The target is DUF5606 domain-containing protein; the chain shown may be one domain of it.

Target sequence: MNLEKILAISGKPGLYVLKVQTRTGFVAESLTDGKKITVNLKSNVSLLSEISIYTYEGEKPLTEVMQRIATKENKGQAISHKEDNATLLAYFKEILPEYDEERVYPSDIKKVLNWYNTLQAKGLVTDLAPAAVEAAEEAPVAEEKPKKAPAAKKAKAKKEE
Starting minibinder: NRRRRYLRRQIRFFEQRMRRLMRMLIRLIRSGNAENRALIALIMWLLRKYFRQYRQYRWELRQ

This is the structural model for those sequences.
């Protein structure tokens, strides 16, 4: 399975796999417990591949950040997302030294680590792109839109509270 | 002034998201792989949502 069908859904923990289209939306299956849910227009959904982490120079695709974690951990588990904030910040600083410390919060780092460990547990880390890859063909002109960006840039407006 | 900066940031954000999704969509369509049909549909759905929001922000900015 490649990561292009992996979804993050606002308000729901974990990651989902896109399965099929329905008349009113889509069916997605939880990577954690295998339960299927319907995703519709009211759901705030993001493809994992469209998520980025803010850096001081712009942003870095989440899949590239996860690739760095995989390299550091030799495709094993990362530290638990339940570690204290100081541990999380230090770990993430080692992974992505250029991350924007004013836009990326410990809660965002927890999501990244939890997502990585979920993928790792399902054997999906091998689907991460090799480290090399092309540079910013997707020019990072992203502005500092939301300070909660790493968790799914819910392009869905209404990120009220 | 602050509101206009906010609106411009939102517009750029959606432009970038739409650009990434369009590139992905074109690649998937060119692959011709039927296994990507649901993914193509989802990307088109996301693009429509983002375009509506983008237009709304642009309209508001011109007020």

Every structure and every effect on binding described here was computed, not measured, so each is best read as a reasonable guess.

## F13Y, R23K, L39M

In the starting design, F13 and R23 sat on helix 1. F13 packed against the target's K153, and R23 paired its charge with target E138 while lying against E137. On helix 2, L39 packed on the target's E4, L18 and L47. The three replacements together were predicted to be harmful, and the starting design stayed the best so far. Y13 only came near target E59, K23 held nothing steadily, and M39 swapped E4 for K5. Losing the charge pair at 23 may have contributed.

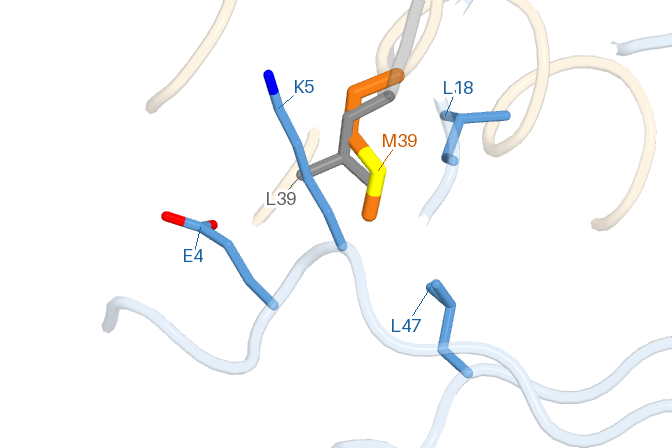
L39M with the target's E4, K5, L18 and L47; the old side chain is gray, the new one orange and the target's residues blue. Here and below, any dashes link polar atoms that lie close in one sampled model; the text follows the consensus of the predictions, so the two can differ.

## L42I, K49R, Q53Y

All three positions are on helix 2. L42 packed on the target's L18 and F26, the K49 side chain hydrogen-bonded to the backbone of target S43, and Q53 touched nothing steadily. This mutant was predicted to bind worse than the best design so far, which was kept. I42 actually reached more of the target (L7, L18, F26 and L47), and R49 hydrogen-bonded to N44 and to the backbone of V45. Y53 stayed idle. The contacts do not explain the result.

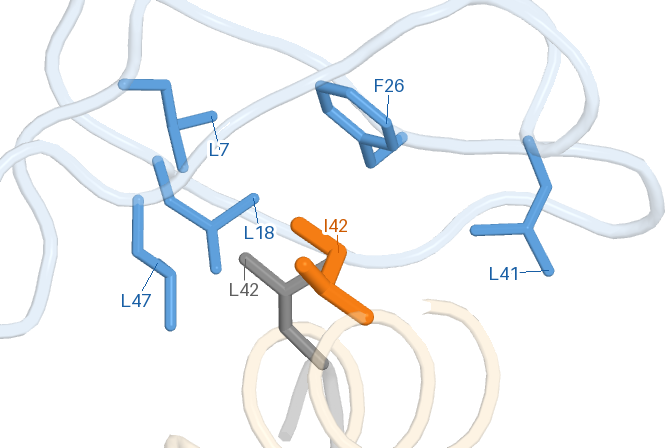
L42I beside the target's L7, L18, F26, L41 and L47.

## A38Y, Y50F

A38, on helix 2, packed on the target's L18 and V20. Y50, further along the same helix, hydrogen-bonded to target E50. The calculation disfavored the pair of replacements, and neither was carried forward. Y38 lay on V20 and Q21 but no longer on L18, while F50 was merely close to E50. Phenylalanine has no hydroxyl, so the lost hydrogen bond is a plausible part of the cost.

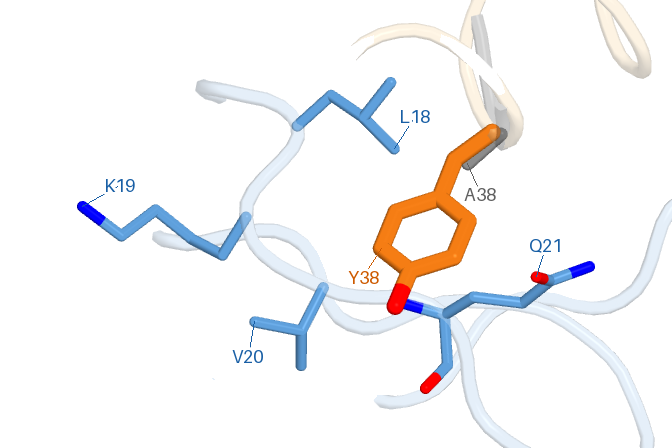
A38Y with the target's L18, K19, V20 and Q21, the old binder laid onto the new pose.

## R17E, L21N, E35G

R17, on helix 1, packed on target E50 and formed a salt bridge with it. L21, one turn on, sat loosely near the target's L47 and E50. In the loop between the helices, the backbone of E35 hydrogen-bonded to target K5. The modelled interaction became much weaker, and the best design so far was unchanged. No trustworthy placement emerged for the mutant, so its new contacts cannot be read. An acid at 17 would probably repel the acidic E50, though the mutant does not separate the three effects.

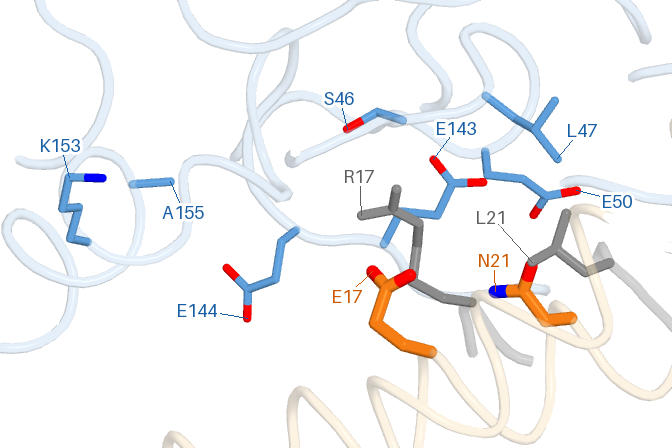
R17E and L21N, with target residues including S46, L47, E50 and K153.

## Q16I, R17T, A38L

Q16, on helix 1, had no steady contact. R17 held target E50 by charge and packing, and A38 packed on the target's L18 and V20. This combination was predicted to be harmful and was dropped. I16 and T17 touched nothing steadily, whereas L38 spread over L18, K19, V20, Q21 and F26. Elsewhere, the binder's M24, L39 and L46 each lost a contact. Threonine carries no charge to pair with E50, which may outweigh the extra greasy contact at 38.

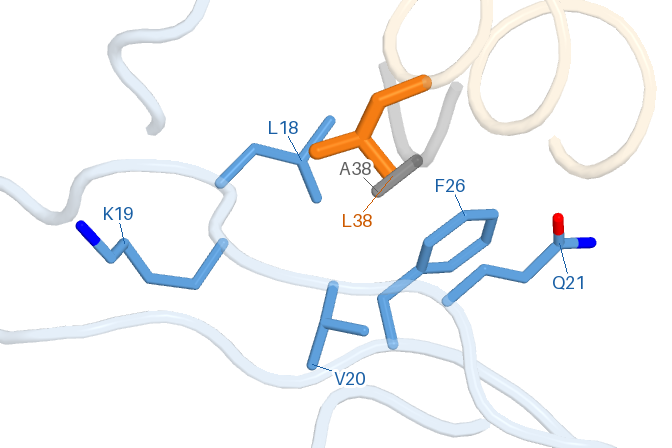
A38L against the target's L18, K19, V20, Q21 and F26.

## Q16Y, R20Y

Both positions are on helix 1. Q16 was idle, and R20 hydrogen-bonded to target S52. The calculation favored this mutant, which became the best design so far. Y20 packed on the target's S49 and E50 and hydrogen-bonded to S49, including its backbone. Y16 came close to S52 and E59. Tyrosine offers both a broad ring and a hydroxyl, which probably suits this polar stretch, although the two replacements were not tested apart.

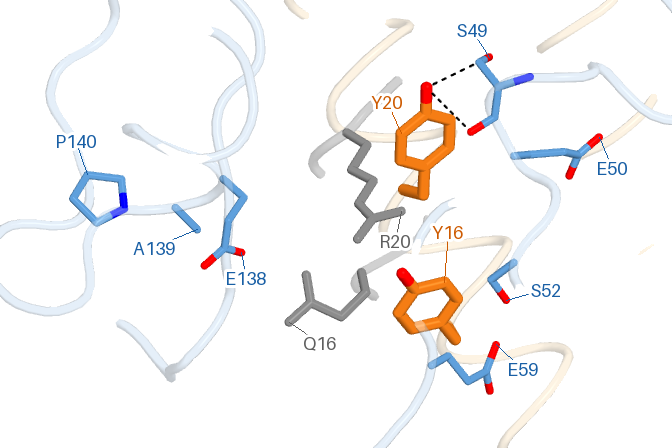
R20Y and Q16Y near target residues including S49, E50, S52 and E59.

## F13M, L21N, M22E

In the new best design, F13 was only near target Y54, L21 packed on target E50, and M22 had no steady contact. All three lie on helix 1. The modelled interaction grew stronger, and all three replacements were carried forward. N21 hydrogen-bonded to E50, while M13 and E22 touched nothing steadily. The binder's Y16 now packed firmly on S52 and E59. A polar asparagine probably suits the acidic E50 better than leucine did, but the gain belongs to the mutant as a whole.

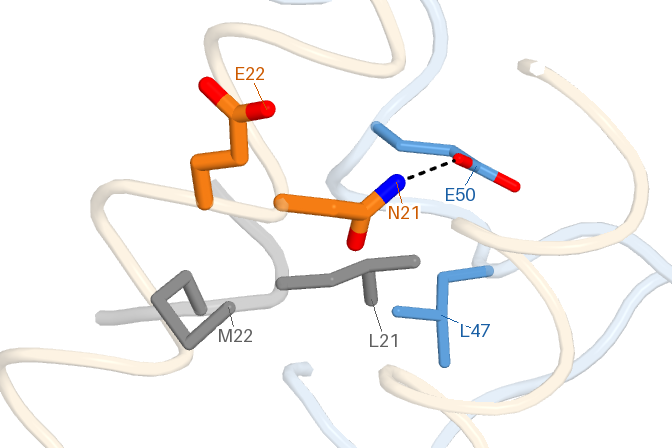
L21N and M22E with the target's L47 and E50.

## F14N, R27K, R30Y

Of these helix 1 residues, only R27 had a steady partner, a salt bridge with target E4. F14 and R30 had none. This mutant was predicted to bind far worse, so the best design so far remained in place. None of the three new residues made a steady contact, and the binder's R17 lost its hydrogen bond to target S46. Lysine keeps the positive charge but is shorter than arginine, which may be why it missed E4.

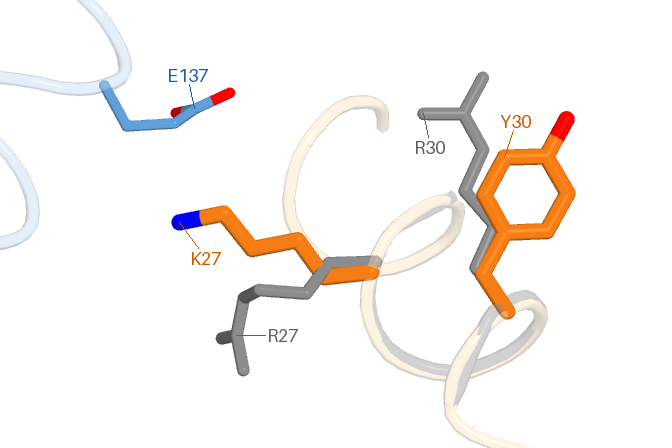
R27K and R30Y with the target's E137, the old binder laid onto the new pose.

## R17M, R23K, K49S

R17 hydrogen-bonded to target S46 and packed on E50. R23, also on helix 1, no longer had a steady contact, and the helix 2 residue K49 hydrogen-bonded through its side chain to the backbone of S43. The replacements were predicted to be very harmful, and none was kept. The model gave no reliable placement for them. Methionine can pack but has no charge to offer E50, a likely weakness at position 17.

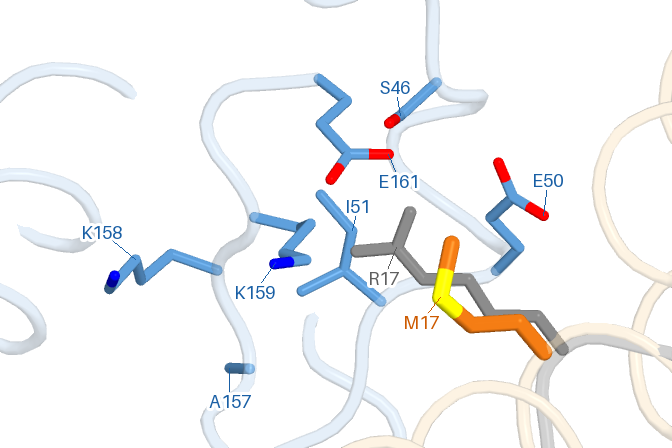
R17M near target residues including S46, E50 and I51, the variant laid onto the earlier design's pose.

## R9M, Q53M, Y54W

R9, near the start of helix 1, sat close to target R103, like charge facing like. Q53 and Y54, late in helix 2, had no steady contact. The mutant was predicted to be helpful and became the best design so far. M9 packed on the target's Y54 and R103, and its backbone hydrogen-bonded to Y54. M53 and W54 still touched nothing steadily. Removing a positive charge beside R103 is the likeliest reason.

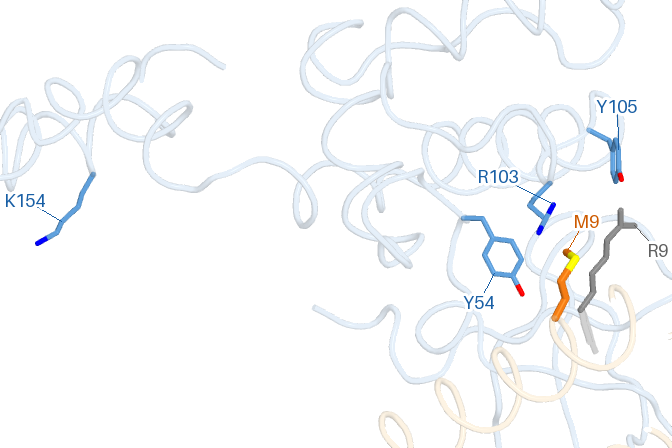
R9M with target residues including Y54 and R103.

## M9F, L42F

M9 now packed on the target's Y54 and R103, with its backbone hydrogen-bonded to Y54. L42 packed on L18 and F26. The calculation strongly disfavored the two replacements, and the best design so far stood. F9 kept only Y54, while F42 touched L7, L18, F26, V45 and L47. The pose moved, and the binder's R12 and Y16 lost their contacts with target E59. The bulkier rings may have forced that shift.

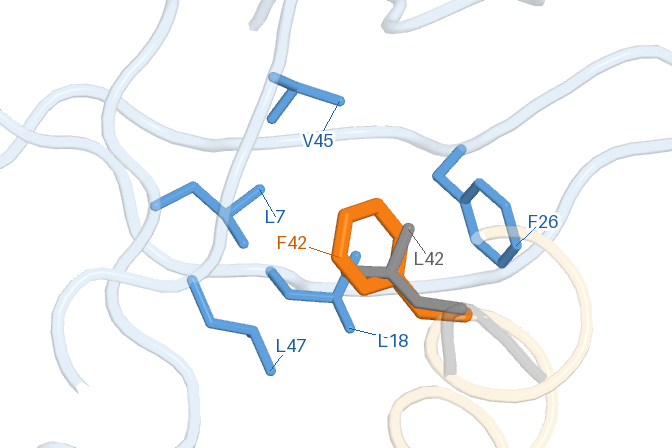
L42F with the target's L7, L18, F26, V45 and L47, the old binder laid onto the new pose.

## R2A, Q10M, M24L

R2 and Q10 had no steady contact, while M24 packed on target E4; all three are on helix 1. The mutant was predicted to be harmless, neither better nor worse, so the best design so far was left as it was. A2 and M10 remained idle, and L24 sat loosely near E4 and L47. Leucine and methionine are similar in size and greasiness, which fits the lack of change.

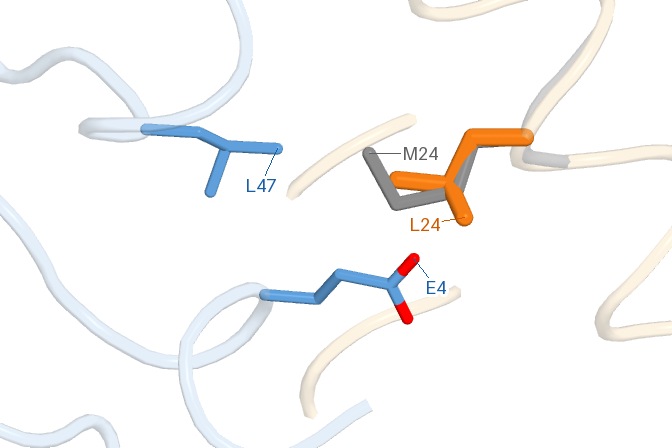
M24L with the target's E4 and L47, the old binder laid onto the new pose.

## M9E, W45F, L46F

M9 packed on the target's Y54 and R103. On helix 2, W45 packed on L41 and V45 of the target, and L46 on its V45 and L47. This mutant was predicted to bind much worse and was not adopted. E9 formed a salt bridge with R103 but lost Y54. F45 kept only L41, and F46 added S46 to its contacts. The smaller ring at 45 may have cost some packing, but the contacts do not account for so large a drop.

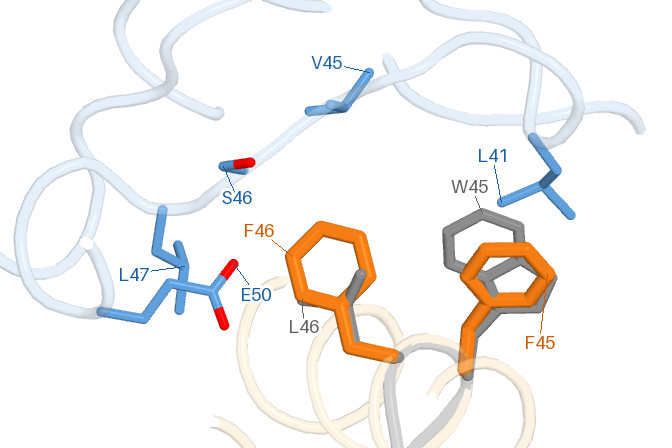
L46F and W45F with target residues including L41, V45, S46 and L47, the old binder laid onto the new pose.

## R17Q, L42F, Y50I

R17 hydrogen-bonded to target S46 and packed on E50, L42 packed on the target's L18 and F26, and Y50 both packed on and hydrogen-bonded to E50. The modelled interaction weakened greatly, and the best design so far was retained. The mutant's pose was too uncertain to interpret. Around E50, the replacements removed a positive charge and a hydroxyl, which probably hurt.

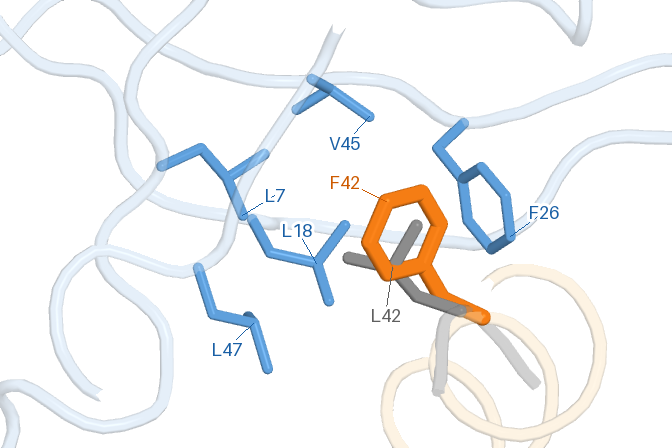
L42F with the target's L7, L18, F26, V45 and L47, the variant laid onto the earlier design's pose.

## M24R, L42F, I43F

M24 packed on target E4, L42 on L18 and F26, and I43, its neighbor on helix 2, on L47. Together the replacements were predicted to be severely harmful, and they were discarded. Again the model settled on no dependable arrangement. Two adjacent, larger aromatic rings may have been too bulky for this greasy surface.

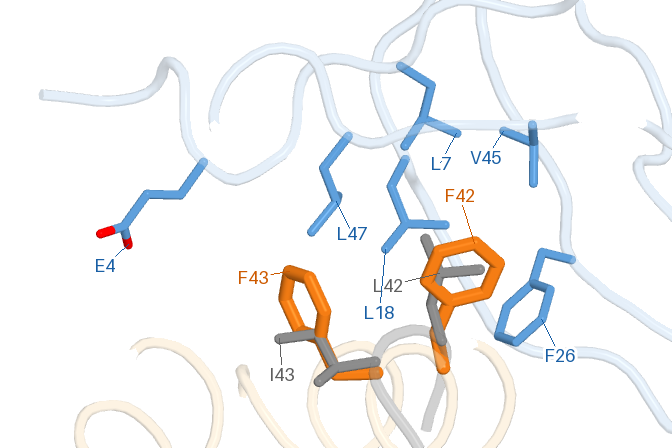
L42F and I43F with target residues including L18, F26 and L47, the variant laid onto the earlier design's pose.

## M24L, Y50H

M24 packed on target E4, and Y50 packed on and hydrogen-bonded to target E50. The calculation saw essentially no difference, and the best design so far was not replaced. L24 still packed on E4. H50 kept the hydrogen bond to E50 without the packing, and the binder's I43 lost its contact with L47. Histidine, like tyrosine, can hydrogen-bond to an acid, which may be why little changed.

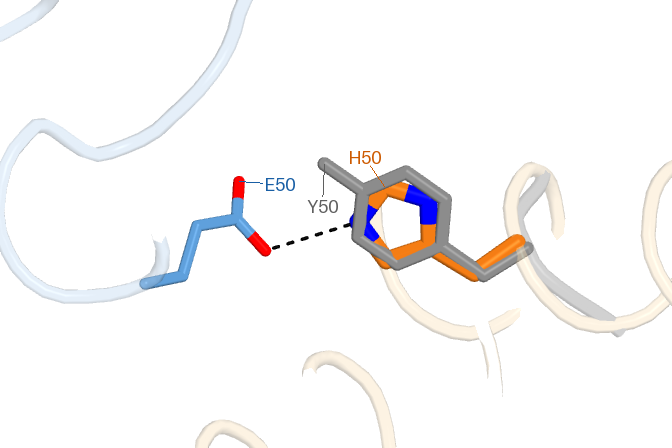
Y50H with the target's E50, the old binder laid onto the new pose.

## M24L, W45M, K49Q

M24 packed on target E4, W45 on the target's L41 and V45, and K49 was only loosely near S43, N44 and V45. The mutant was predicted to bind about as well as the best design so far, which was kept. L24 hovered near E4 and L47, M45 packed on F26, N40 and L41, and Q49 packed on L41. Methionine is also large and greasy, so it could plausibly stand in for tryptophan here.

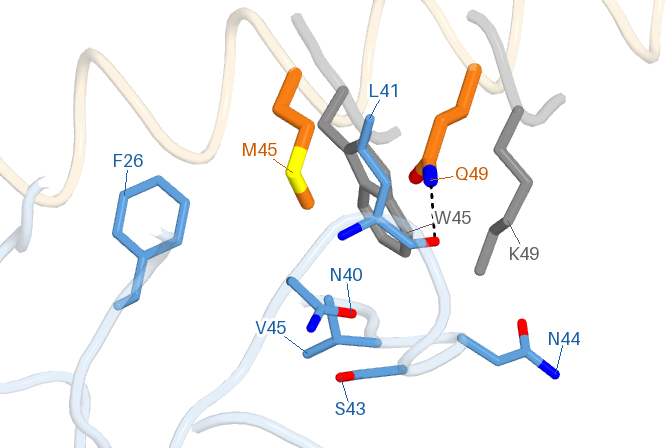
W45M and K49Q with target residues including F26, N40, L41 and S43.

## What this target wants from a binder

The best design overall was the one carrying R9M, F13M, Q16Y, R20Y, L21N, M22E, Q53M and Y54W, predicted to bind far better than the starting design.

Final design: NRRRRYLRMQIRMFEYRMRYNERMLIRLIRSGNAENRALIALIMWLLRKYFRMWRQYRWELRQ

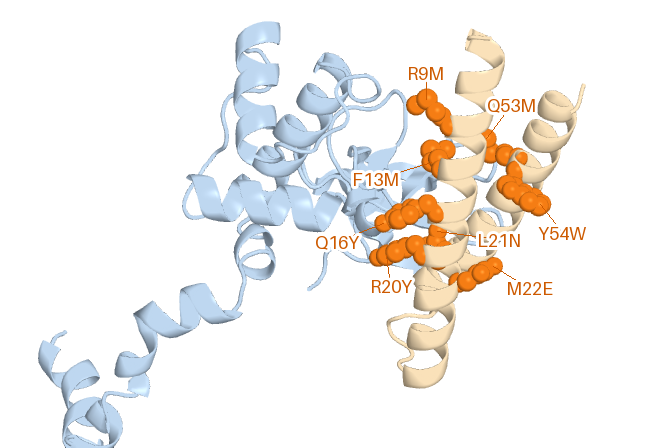
The whole final complex, target pale blue and binder pale orange, with the side chains that differ from the start as orange spheres.

The predictions favor a binder with two different faces. Helix 2 supplies the greasy one: A38, L39, A41, L42, I43, W45 and L46 cover target residues such as L18, V20, F26, V45 and L47. Larger residues at 38 and phenylalanine at 42 appeared only in mutants that scored worse, even where they touched more of the target, so extra contact alone is a poor guide. Position 45 seems to accept methionine.

Helix 1 supplies the polar face, which meets the target's acidic E4, E50 and E59. Arginine is the safest choice at 17, since glutamate, threonine, methionine and glutamine all came in disfavored mutants. R27 pairs with E4, and R12 with E59. Tyrosines at 16 and 20 and asparagine at 21 are favored, while position 50 on helix 2 wants a side chain that can hydrogen-bond to E50: tyrosine, or apparently histidine.

Near the target's R103, position 9 favors uncharged, flexible methionine over arginine. Phenylalanine and glutamate there came only in much worse mutants. Position 24 tolerates leucine as well as methionine.

What to avoid is an acid facing E50, a positive charge crowding R103, and bulky rings forced into the greasy face. Most replacements were tested in groups, so these are leanings rather than rules.